Substitutions in a minibinder against a PadR family transcription regulator

The binder covers a patch of helices, strands and loops on a bacterial PadR N-terminal domain-containing transcription regulator, a surface that mixes tyrosines with charged side chains. The binder has 83 residues and meets this patch mainly through its third and fourth helices. Every complex described here is a computed model, and every outcome is a prediction drawn from such models, with nothing measured.

Target sequence: MNGITEMLKGVLEGMILEIINQHETYGYEITNNLQKYGFEDIVEGTVYTVLLRLEKKNLVVVTKKKSSVGPMRKFYSLNEAGKQELELFWQRWAFISGQIDKLKESKNDER

Starting binder: HLSREARALFRRMVREYPRPFGSVDELLDALRRGQSDFAFDEVLDYADQLAEERGEDEAEDEAIRLFEAIRGYRAILKALAAQ

Each trial makes one substitution in the parent, the best binder so far. The parent changes only where stated.

1. R71D reverses the charge of a helix 4 residue that rests against target V43. The substitution is predicted to be neutral. The aspartate keeps that contact and hydrogen bonds to the backbone of target G45, but it also sits near target E44, where repulsion may cancel the gain.

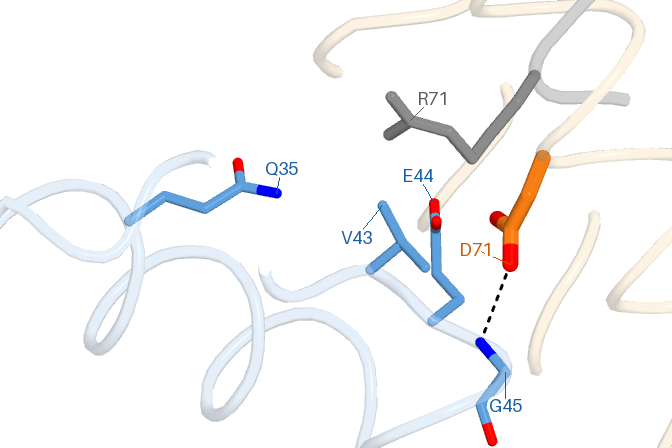
R71D beside target V43, E44 and G45, with the old side chain gray, the new one orange and target residues blue. Here and below, any dashes link polar atoms that lie close in one sampled model; the text follows the consensus of the predictions, so the two can differ.

2. F67R replaces a helix 4 ring that lies on target E44, G45 and Y48. Computed binding goes down sharply, and the model finds no reliable placement for the binder. A flexible, charged chain is probably a poor cover for the shallow surface over a glycine.

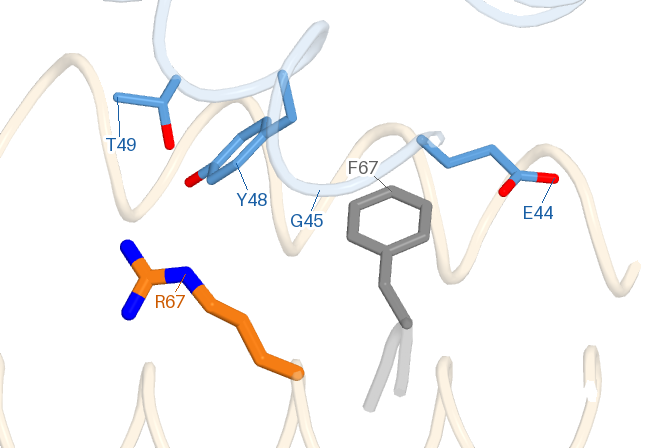
F67R laid onto the parent's pose, with target E44, G45 and Y48.

3. E42A shortens a helix 3 glutamate that touches target P71. The variant comes out ahead in the prediction and becomes the parent. The alanine only grazes the proline, but the binder shifts: its P20 and F38 reach target P71, and its D41 hydrogen bonds to target Y48, while its F40 and D45 lose some contacts. The benefit may come from this reseating, or from less crowded negative charge on helix 3.

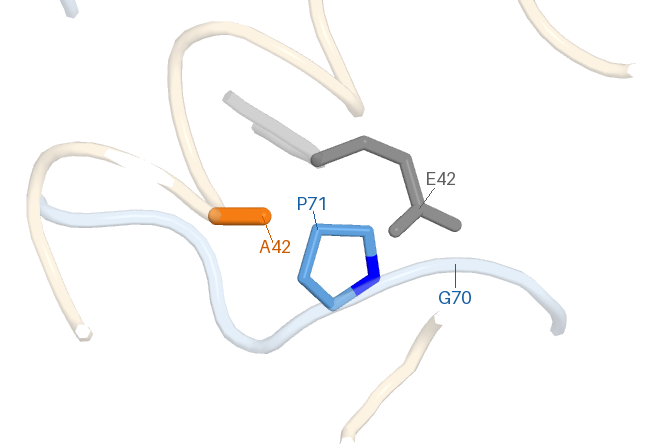
E42A next to target G70 and P71.

4. D41E lengthens a helix 3 aspartate that hydrogen bonds to target Y48 and forms a salt bridge with target R73. The ranking is essentially unchanged. In a shifted pose, the glutamate keeps the salt bridge and loses the hydrogen bond, and gains and losses elsewhere appear to balance.

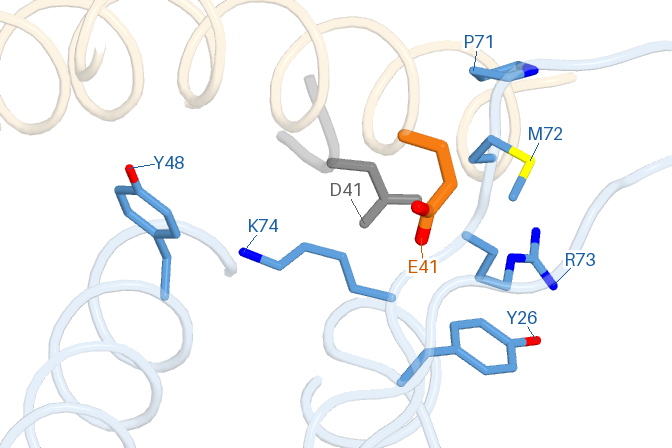
D41E among target Y26, Y48 and R73.

5. F67Y adds a hydroxyl to the ring that now contacts target G45, Y48 and L52. It ranks far worse, with no dependable pose. The site may have neither room nor a hydrogen-bonding partner for the added group.

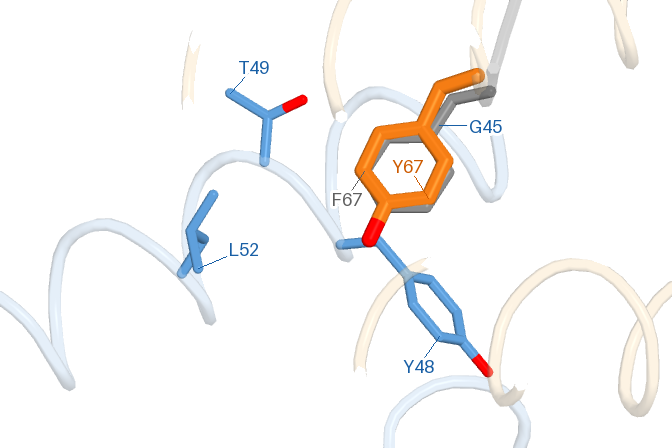
F67Y with target G45, Y48 and L52.

6. D41W puts a large aromatic in place of the aspartate that engages target Y48 and R73. Computed binding goes up, and this variant is the new parent. The pose shifts, and the tryptophan lies against target Y26, P71, R73 and F75. Binder D37 trades its salt bridge to R73 for a hydrogen bond to target Y26. Broad ring packing seems to be worth more here than the lost charge pairs.

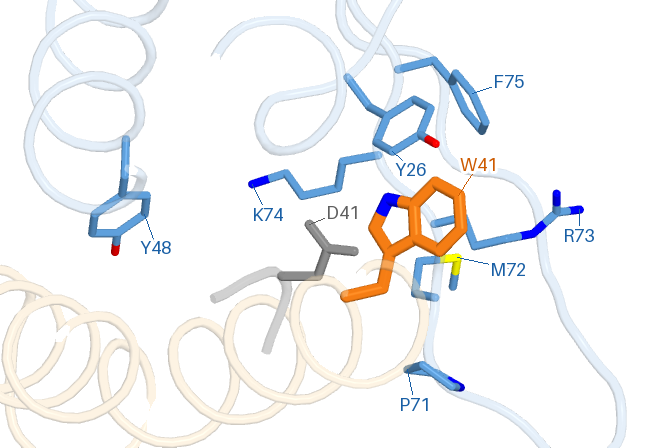
D41W among target Y26, P71, R73 and F75.

7. E60W replaces a helix 4 glutamate that leans on target Y48 and L52 and hydrogen bonds to target T49. It is predicted to be strongly deleterious, and the binder's position becomes uncertain. Tryptophan is probably too bulky here and cannot reproduce the carboxylate's hydrogen bond.

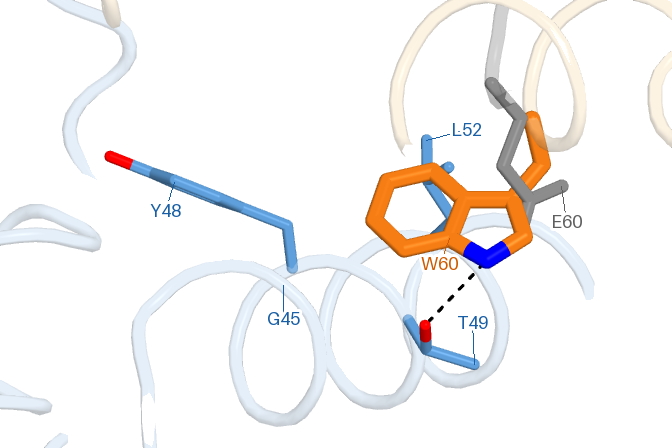
E60W near target Y48, T49 and L52.

8. F67H offers a smaller, polar ring where phenylalanine covers target E44, G45 and Y48. The variant falls far behind in the prediction and yields no trustworthy complex. Taken with the arginine and tyrosine results, this suggests a preference for a wholly nonpolar side chain.

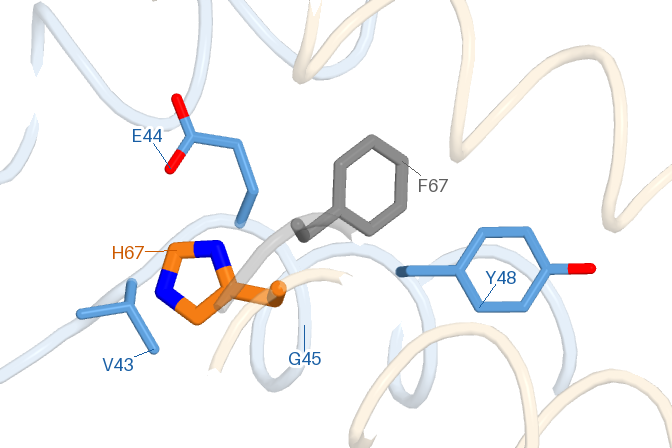
F67H over target E44, G45 and Y48.

9. R19V changes a binder loop residue that only brushes target S67 and S68. Computed binding drops steeply. The valine makes no lasting contact with the target, and the loss of so light a touch does not explain the result.

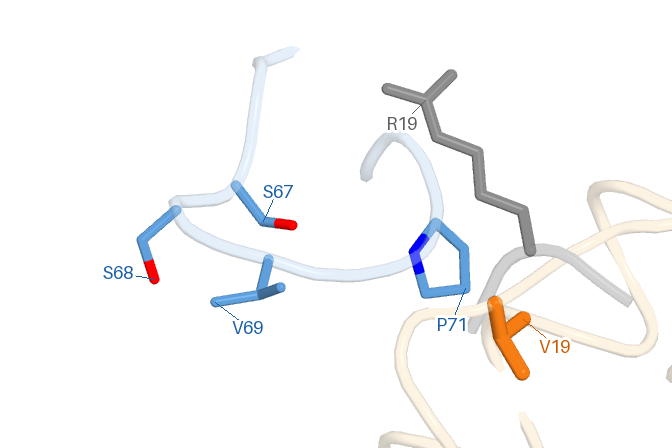
R19V near target S67, S68 and V69.

10. S36W enlarges a helix 3 serine that sits against target Y28. This ranks far worse, and the model cannot settle on a pose. There is likely too little space beside the tyrosine for an indole ring.

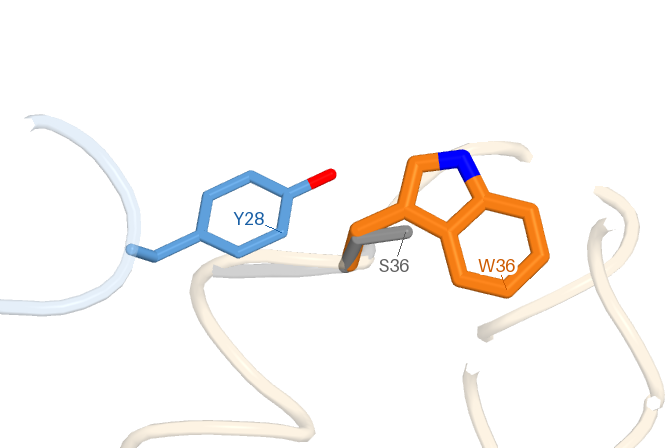
S36W laid onto the parent's pose, beside target Y28.

11. D45T alters a helix 3 aspartate that touches target P71 and M72 and hydrogen bonds to the M72 backbone. The prediction puts it far behind the parent, without a reliable pose. Threonine may fail to make that backbone bond, and its branched side chain is also not ideal in a helix.

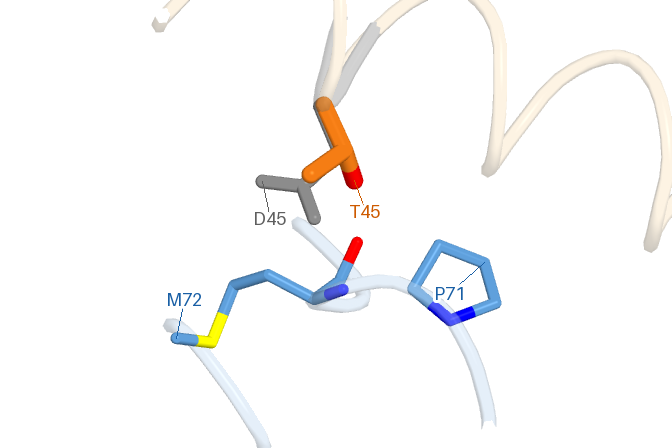
D45T laid onto the parent's pose, with target P71 and M72.

12. W41Q exchanges the ring lying on target Y26, P71, R73 and F75 for an amide. It is predicted to be highly deleterious. The glutamine still touches P71 and R73 and hydrogen bonds to the backbone of target M72, but it misses both aromatics, and binder D37 also lets go of Y26. The new polar contact apparently cannot replace that packing.

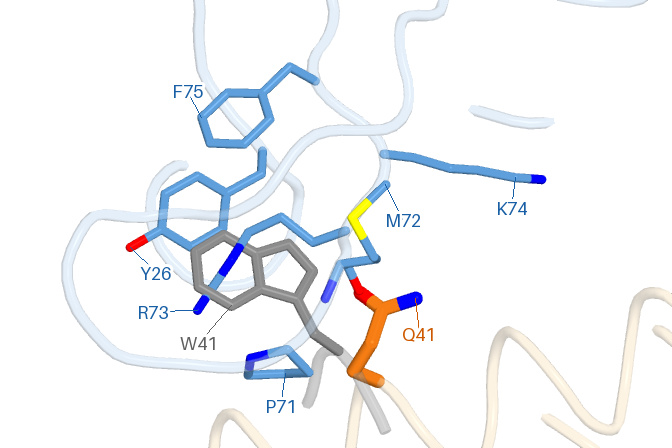
W41Q with target Y26, P71, M72, R73 and F75.

13. W41M places a flexible nonpolar chain where the tryptophan meets target Y26, P71, R73 and F75. Computed binding goes far down, and no pose is well supported. Hydrophobicity alone seems insufficient, which points to the ring's breadth and rigidity.

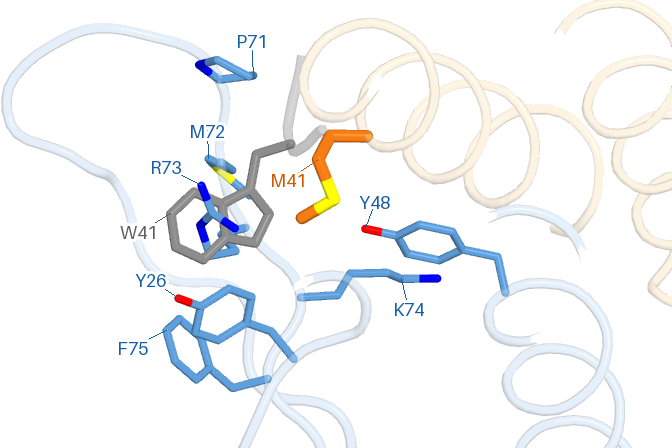
W41M among target Y26, P71, R73 and F75.

14. A63L adds bulk to a helix 4 alanine in contact with target Y48. The variant ranks much worse and has no convincing docked arrangement. Leucine probably holds the helix away from a tyrosine that a methyl group can approach closely.

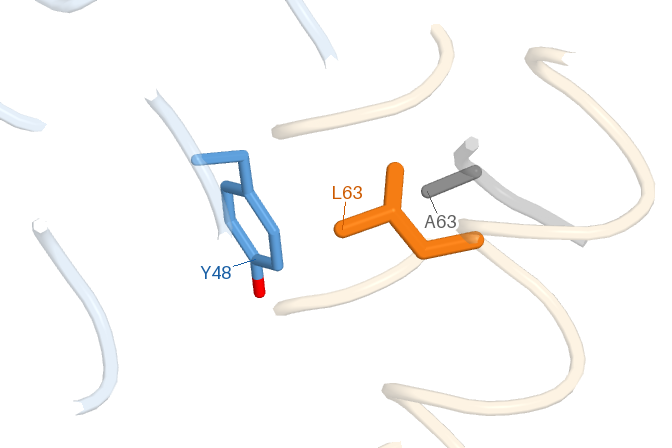
A63L beside target Y48.

15. R74K keeps the charge of a helix 4 arginine that hydrogen bonds to target Y28 and pairs with target E44. Computed binding holds about level. The lysine retains the hydrogen bond without the salt bridge, suggesting that this bridge adds little.

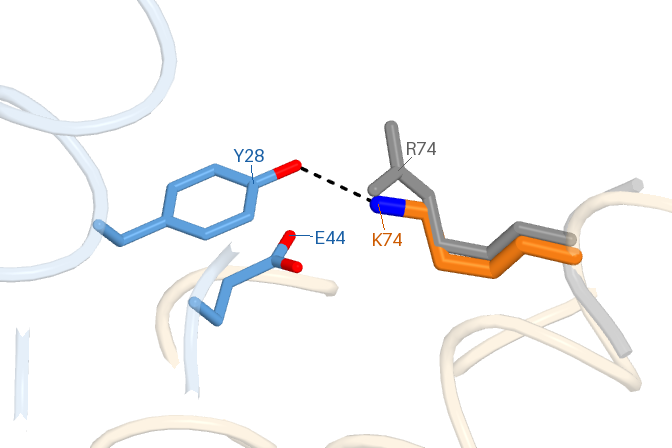
R74K with target Y28 and E44.

16. D37W replaces a helix 3 aspartate that lies against target Y26 and Y28 and hydrogen bonds to the former. It comes out far behind in the prediction, with the binding mode unresolved. Despite its aromatic neighbors, this position may only have room for a short side chain.

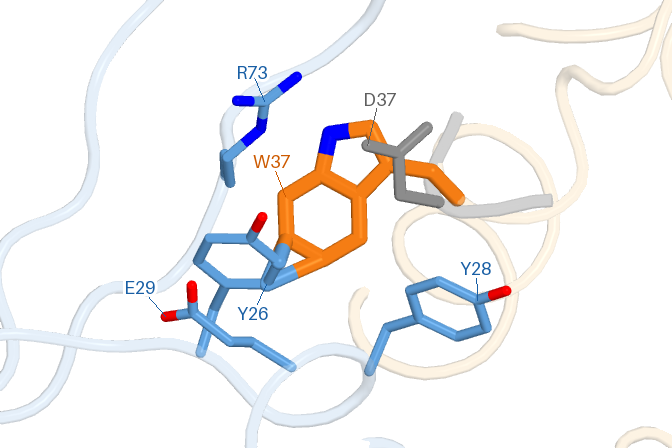
D37W near target Y26, Y28 and R73.

17. L44Q puts a polar residue in place of a helix 3 leucine resting on target Y48. The substitution is predicted to be strongly beneficial and is carried into the parent. The glutamine lies along target K74 and hydrogen bonds to target Y76. Some contacts lapse elsewhere, including the bond from binder D37 to target Y26 and the salt bridge from binder D48 to target K64. The likely advantage is an amide that can pair with the tyrosine hydroxyl, as leucine cannot.

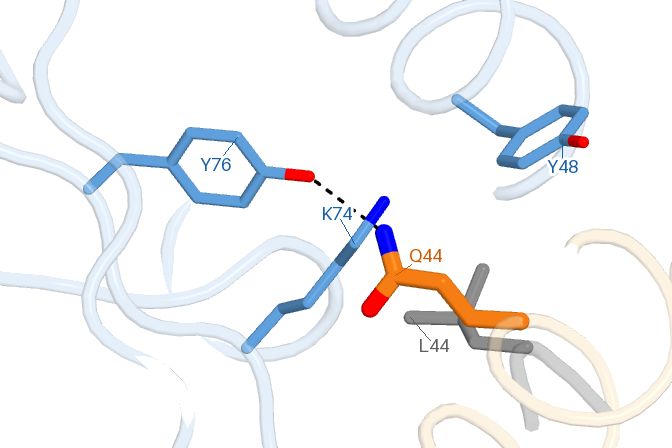
L44Q among target Y48, K74 and Y76.

18. W41V shrinks the tryptophan, which covers target Y26, P71, R73 and F75 and now also hydrogen bonds to the backbone of target K74. The variant ranks worse. Valine reaches only P71 and R73, and binder D45 loses its hold on target M72. Salt bridges gained elsewhere do not appear to make up for the missing ring.

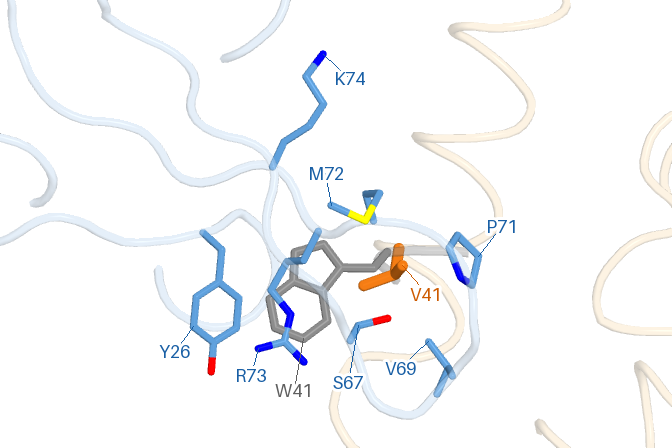
W41V with target Y26, P71, R73 and K74.

19. W41Q, this time alongside binder Q44, removes the same ring from target Y26, P71, R73, K74 and F75. Computed binding again goes down sharply. The glutamine preserves the bond to the K74 backbone and touches target M72 and R73, but loses Y26, P71 and F75. This suggests that the tryptophan's value lies mostly in its packing.

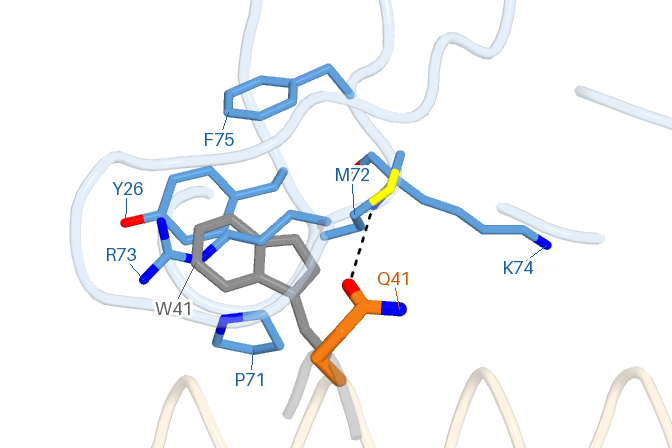
W41Q beside target Y26, M72, R73, K74 and F75.

The best design is E42A/D41W/L44Q. It ranks far better than the start, and its interface is predicted with confidence.

Final binder: HLSREARALFRRMVREYPRPFGSVDELLDALRRGQSDFAFWAVQDYADQLAEERGEDEAEDEAIRLFEAIRGYRAILKALAAQ

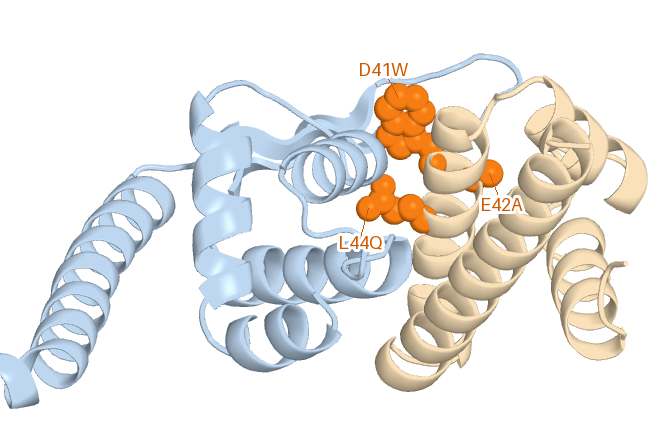
The whole final complex, with the target pale blue, the binder pale orange and the side chains of E42A/D41W/L44Q as orange spheres.

On binder helix 3, the predictions favor a broad aromatic at position 41, where tryptophan spans target Y26, P71, R73 and F75 and does better than the acidic, amide and aliphatic alternatives tried. Around it they favor a small alanine at 42, a glutamine at 44 to hydrogen bond with target Y76, and an aspartate at 45 to meet the backbone of target M72. On helix 4, they favor phenylalanine at 67 over target G45 and Y48, alanine at 63 against that same tyrosine, and glutamate at 60 for target T49.

The changes to avoid, by these predictions, are added polarity at binder position 67, bulky side chains at 36, 37, 60 and 63, and threonine at 45. Binder R19 is also worth keeping, although its role is unclear. Binder positions 71 and 74 each tolerate the substitution tried. Overall, the modelled interface seems to depend more on close fit, aromatic packing and well-placed hydrogen bonds than on extra salt bridges.